Researcher: The target is a HAD family hydrolase from Actinomycetota, possibly just one domain: MRERWFGATGRRVPEIAVEGELDVEGALVLDDVSDATGLHVAHQHGTPVVVRASSPDDVKAALARPEVSTVLVPPERRDLLDLDLRELTYGTDRAAG

The starting design is a 63-residue minibinder: SSEIRSLIDDFIDNAEYSLSYIESALRRALRSGDKKEIRAAFNAADDYFDKILDFYEYILEKA

Predicted structure:
């Protein structure tokens, strides 16, 4: 199972979770990764960064950021937990890979 | 194979960004001396090492 550090805390968290089912208290919770400066500053200061995503492409974009600790998917998209994160992140250039 | 070569080339391209990010984070944290910032920088480095190992396992499974 793929995990990341939750900011500068002593916690490790899964890279993807259903919103409401993971305790993200103290995190900066964002709806996308468009504010690169905001991501860098938060992460530099040890603040956990959490990004909401509701599609495979949004999950991929969020997990491409080293600042992001975890991606939260809405309860109605619990199916996104079944994504093959290795194929999503490493297999993007290969349809038959 | 050409598929594996392409996957490695893509990973190397992304590695340059990630390593530069980690280097900058470490340098900034050490200049500040803030324990929390230092921990954040080392946590980012540790997460990146996990990514390298995960990618290695992915490549081995495709071989």
């Amino acid at each position: 199972m793929r995990e990341r550090w939750f900011g500068a805390t002593g916690r490790r968290v899964p890279e993807i979770a259903v919103e409401g089912e993971l305790d993200v208290e103290g995190a900066l919770v964002l709806d996308d990764v468009s504010d690169a400066t905001g991501l860098h500053v938060a992460h530099q200061h040890g603040t956990p960064v959490v990004v909401r995503a509701s599609s495979p492409d949004d999950v991929k974009a969020a997990l491409a950021r080293p600042e992001v600790s975890t991606v939260l998917v809405p309860p109605e998209r619990r199916d996104l937990l079944d994504l093959d994160l290795r194929e999503l992140t490493y297999g993007t250039d290969r349809a038959a890979g | 194979s050409s598929e594996i070569r392409s996957l490695i080339d893509d990973f190397i391209d992304n590695a340059e960004y990630s390593l530069s990010y980690i280097e900058s984070a470490l340098r900034r944290a050490l200049r500040s001396g803030d324990k929390k910032e230092i921990r954040a920088a080392f946590n980012a480095a540790d997460d990146y090492f996990d990514k390298i190992l995960d990618f290695y396992e992915y490549i081995l499974e495709k071989a």

Where do they meet?

Modeller: Binder helix 1 lies against target H40, H43, Q44, P66 and E67. Helix 2 crosses the target's strand residues R4, W5 and R12 and reaches its helical R86, E87 and Y90. All structures and outcomes here are computed, and only experiments could confirm them.

Researcher: Y21 in helix 1 rests against target H40, H43, P66 and E67, hydrogen-bonding to H43. What does Y21N do?

Modeller: It scores level with the start, which remains the incumbent. Asparagine has no lasting contact, but small gains along helix 2 may compensate.

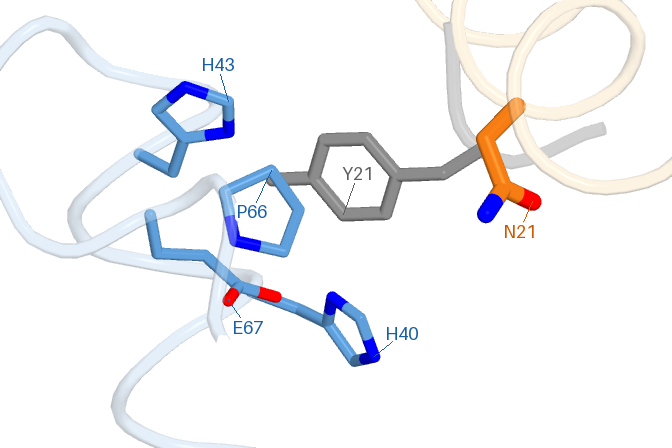
Y21N beside target H40, H43, P66 and E67, with the old side chain gray, the new orange and target residues blue. Each close-up shows one of several predicted models, with close polar atoms joined by dashes; some don't hold up in repeat predictions, and the text doesn't count them.

Researcher: And S6A, at a helix 1 serine without stable target contacts?

Modeller: The score hardly moves, so serine stays. Alanine only grazes target R94, probably too lightly to matter.

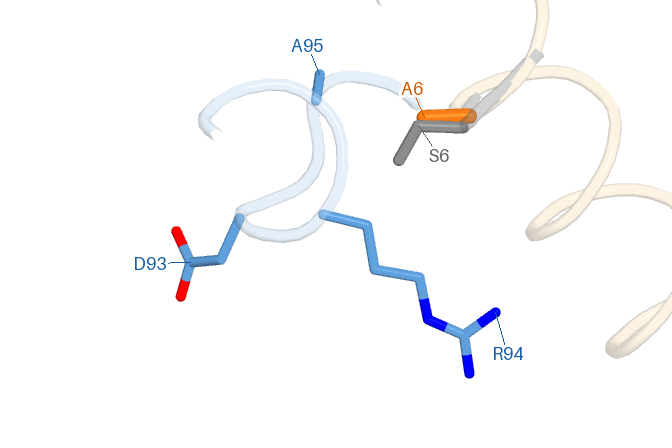
S6A near target D93, R94 and A95.

Researcher: What about Y21R, replacing that ring against the target's histidines?

Modeller: Another tie, and tyrosine stays. Arginine hydrogen-bonds to target H40 and forms a salt bridge with E67, but nearby target R65 may repel it enough to cancel the benefit.

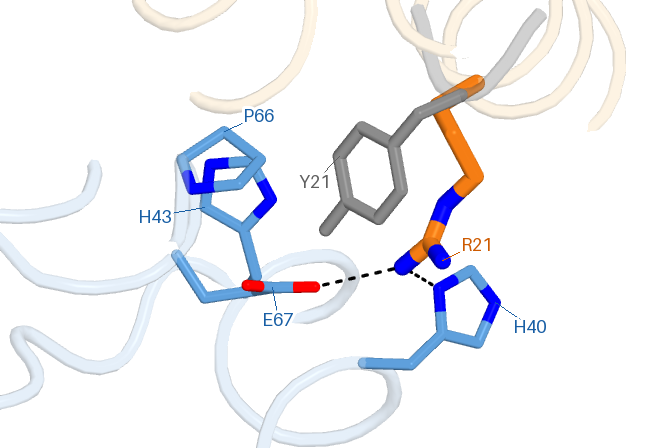
Y21R with target H40, H43, P66 and E67.

Researcher: S18 in helix 1 has no regular partner on the target. How does S18E fare?

Modeller: It scores above the start and becomes the incumbent. Glutamate just brushes target P66, while binder L7 meets target G91 and binder D54 and E57 gain salt bridges to target R86. The benefit may therefore be indirect.

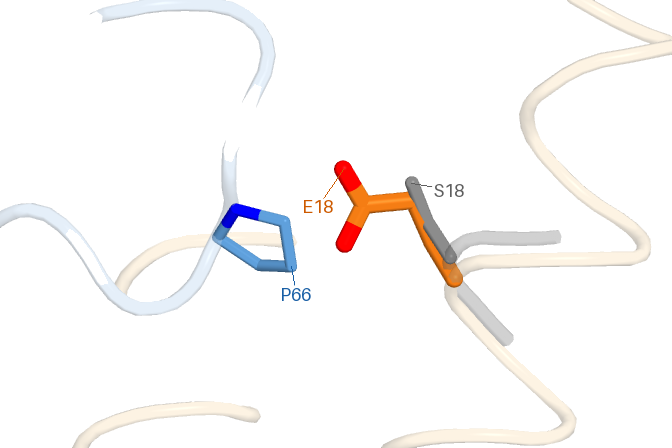
S18E beside target P66.

Researcher: What of E3D, shortening a helix 1 acid that stays clear of the target?

Modeller: It makes no real difference and is dropped. Aspartate stays clear too.

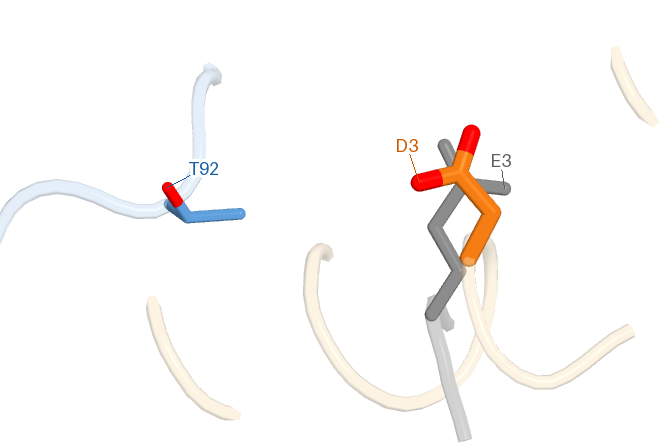
E3D near target T92.

Researcher: F49 in helix 2 is also off the interface. What happens with F49Q?

Modeller: The round is even, leaving phenylalanine in place. Glutamine finds no target partner either, which may explain the tolerance.

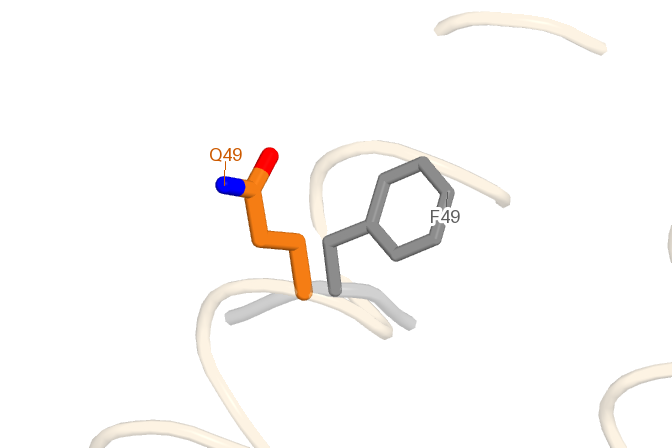
F49Q, with no target residue close enough to draw.

Researcher: Binder F55 leans on target Y90. How about F55R?

Modeller: It matches the incumbent without replacing it. Arginine still lies against Y90, its long hydrocarbon stem perhaps standing in for the ring.

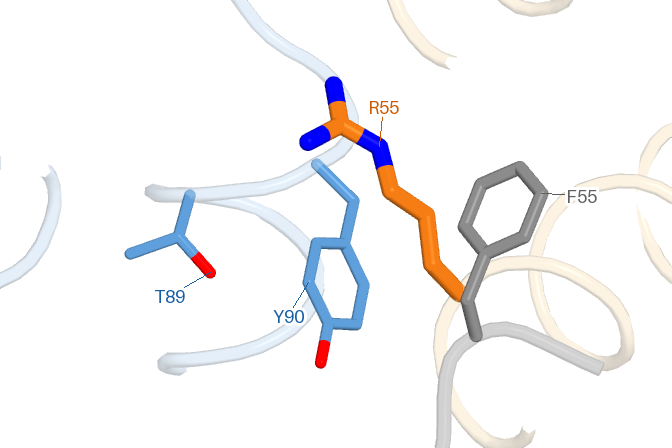
F55R beside target T89 and Y90.

Researcher: Next is E37V/N43Q/D47Q in helix 2. E37 hydrogen-bonds to target H45, and N43 touches target W5 and bonds to the G7 backbone. D47 touches target R4 and W5, bonds to the W5 backbone and pairs with R12.

Modeller: This scores far below the incumbent. Valine touches target Q44 instead of H45. Both glutamines still reach target W5, but the G7 bond and D47's salt bridge to R12 disappear. Those polar losses are plausible causes, though no single swap can be blamed.

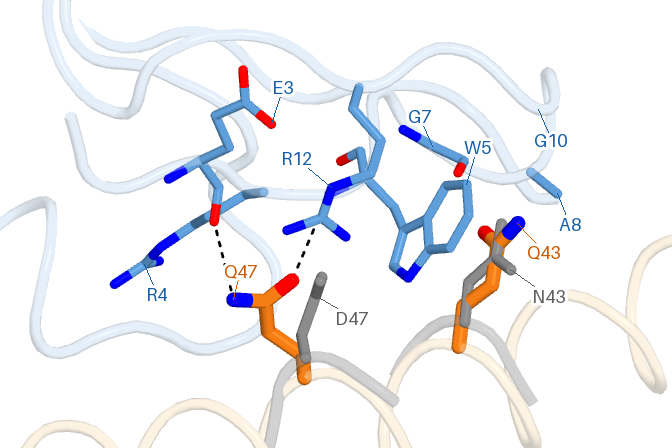
D47Q and N43Q among target R4, W5, G7 and R12.

Researcher: Binder D46 touches and hydrogen-bonds to target W5, and forms a salt bridge with R12. What does D46I give?

Modeller: A design that is inferior by the score. Isoleucine keeps only the packing against W5, suggesting that hydrophobic contact cannot replace aspartate's polar interactions here.

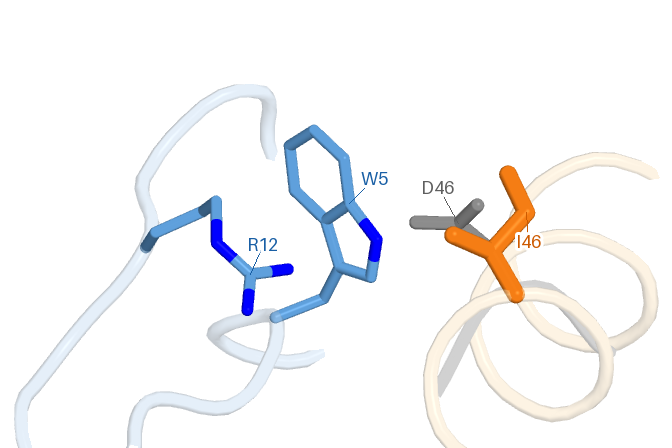
D46I beside target W5 and R12.

Researcher: And A25M, where the helix 1 alanine makes no sustained contact?

Modeller: That is superior by the score and is carried forward. Methionine lies against target H43, with a backbone hydrogen bond to Q44, although binder L7 loosens from target G91. The longer, flexible side chain probably spans a gap that alanine leaves open.

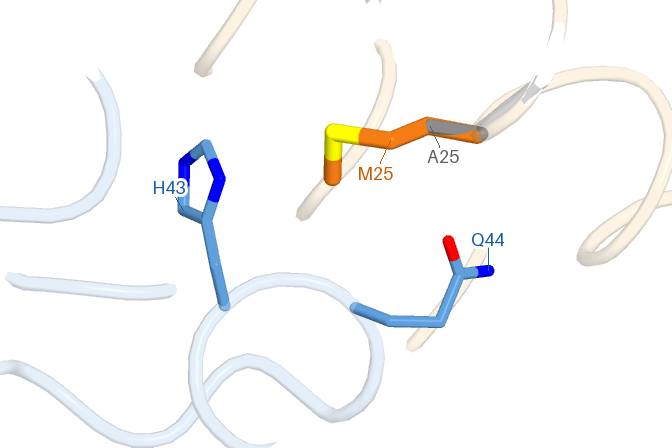
A25M beside target H43 and Q44.

Researcher: Consider E3Q/L7R/F11M in helix 1. E3 is free of the target, L7 skims target Y90 and G91, and F11 skims Y90.

Modeller: The combination falls far below the incumbent in score. Yet arginine forms salt bridges with target E87 and D93 and bonds to the E87 and Y90 backbones, methionine meets Y90, and glutamine grazes D93. Elsewhere, binder M25, N43 and D54 lose polar links to target Q44, T9 and R86, respectively. Gains at one end may pull the rest out of position.

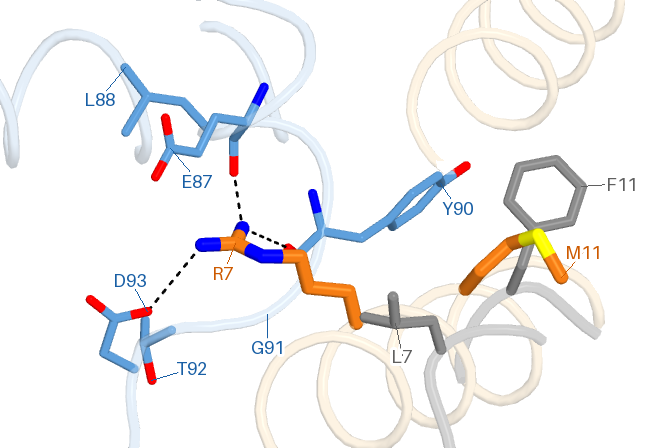
L7R and F11M near target E87, Y90, G91 and D93.

Researcher: What about D10G/K36R/Y48L? K36 in helix 2 touches target A8 and G46, while D10 and Y48 have no persistent target contacts.

Modeller: It scores above the incumbent, and all three swaps are kept. Arginine hydrogen-bonds to the backbones of target H45 and G46, a good use of its branched, donor-rich tip. The glycine and leucine stay off the target, but binder L7, F11 and E18 settle against target G91, Y90 and P66, respectively. Arginine may contribute, though this round cannot divide the credit.

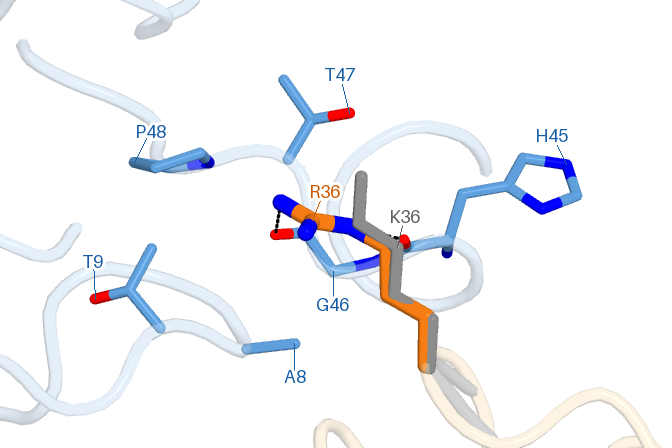
K36R near target A8, H45 and G46.

Researcher: Now R36K/D47N/F55R. Binder R36 holds those backbone bonds, D47 engages target R4, W5 and R12, and F55 touches target Y90.

Modeller: By the score, it is far inferior. Lysine loses the backbone bonds, and asparagine keeps its bond to target W5 but has no salt bridge to R12. Binder R55 still meets target Y90. Since F55R alone is neutral in an earlier design, suspicion falls on the other two swaps.

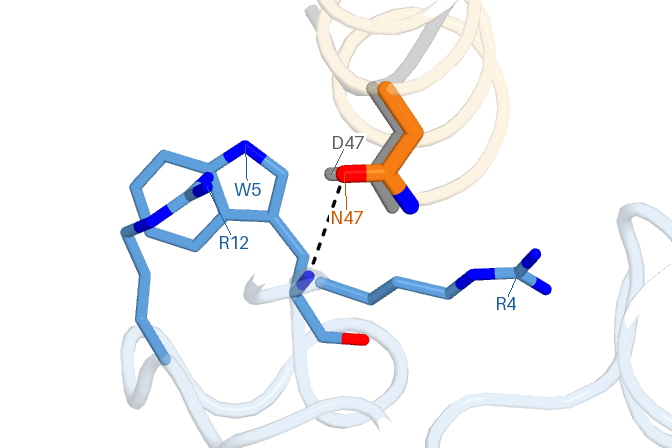
D47N beside target R4, W5 and R12.

Researcher: K62, near the end of helix 2, pairs with target E87. Does K62R change anything?

Modeller: The score is essentially unchanged, so lysine remains. Arginine makes the same salt bridge, and either positive group seems to serve.

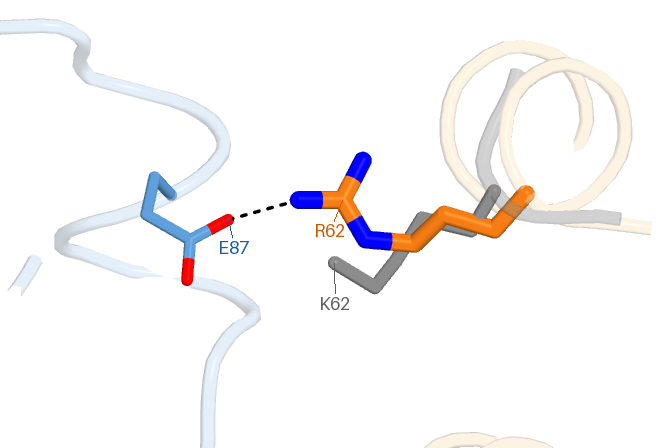
K62R beside target E87.

Researcher: Binder D54 nestles among target R2, R86 and Y90, bridging to both arginines and hydrogen-bonding to the tyrosine. How does D54E do?

Modeller: It scores below the incumbent. Glutamate keeps the links to target R2 and Y90, but both it and binder E57 lose their salt bridges to R86. With the charge unchanged, the extra length probably misplaces the carboxylate.

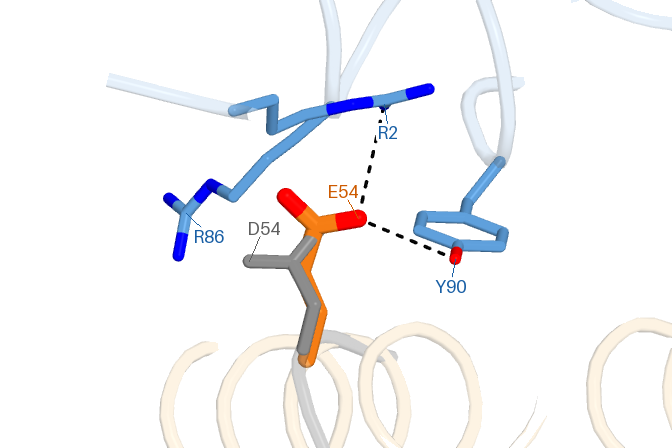
D54E among target R2, R86 and Y90.

Researcher: And F11L/F55S/E61R? Both binder phenylalanines touch target Y90, and E61 pairs with target R86.

Modeller: That design scores far below the incumbent. Leucine and serine still reach Y90, but binder Y58 loses contact with it, and the new arginine faces positive R86. Repulsion and thinner aromatic packing could both contribute.

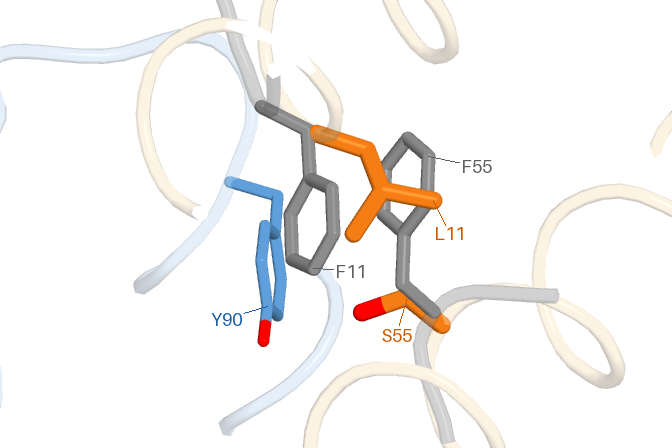
F55S and F11L beside target Y90.

Researcher: Binder N43 sits against target W5 and hydrogen-bonds to the G7 and T9 backbones. What comes of N43L?

Modeller: A draw, so asparagine stays. Leucine gives up those bonds, and binder D46 loses its salt bridge to target R12, but leucine's packing against target W5 and A8 may make up the difference.

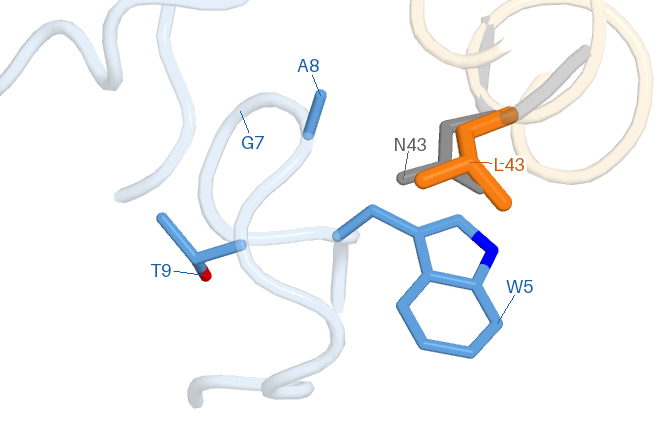
N43L among target W5, G7, A8 and T9.

Researcher: Which design comes out best overall?

Modeller: The one carrying D10G/S18E/A25M/K36R/Y48L, which scores far above the start and has a confidently predicted interface: SSEIRSLIDGFIDNAEYELSYIESMLRRALRSGDKREIRAAFNAADDLFDKILDFYEYILEKA

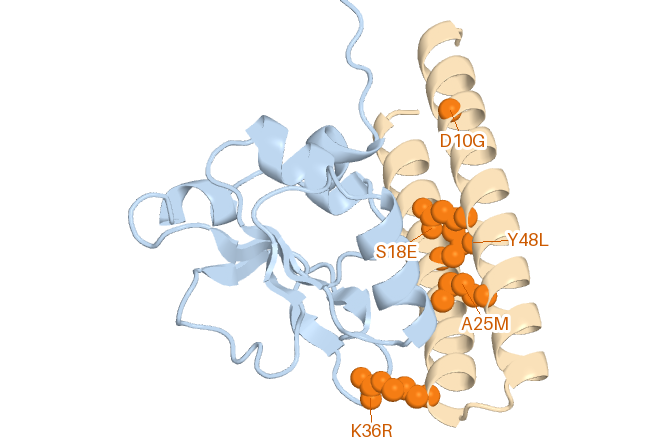
The final complex, with the target pale blue, the binder pale orange and side chains changed from the start as orange spheres.

Researcher: What does this target want from a binder?

Modeller: The predictions favor an acidic helix 2 facing the target's arginines: binder D46, D47 and D50 at R12, D54 between R2 and R86, and E57 and E61 at R86. Single swaps support aspartate at 46 and 54, whereas the case for 47 and 61 rests on combinations.

They also favor methionine at binder position 25 against target H43, glutamate at 18 near target P66 and, less certainly, arginine at 36 reaching the target's backbone. Binder F11, F55 and Y58 surround target Y90, though 55 accepts arginine, and positions 21 and 43 tolerate the single swaps tried.

The changes to avoid are a hydrophobic replacement at 46, a longer acid at 54, and probably a neutral residue at 47 or a positive one at 61. Extra contacts, like those of arginine at 7, offer no predicted advantage when links elsewhere give way.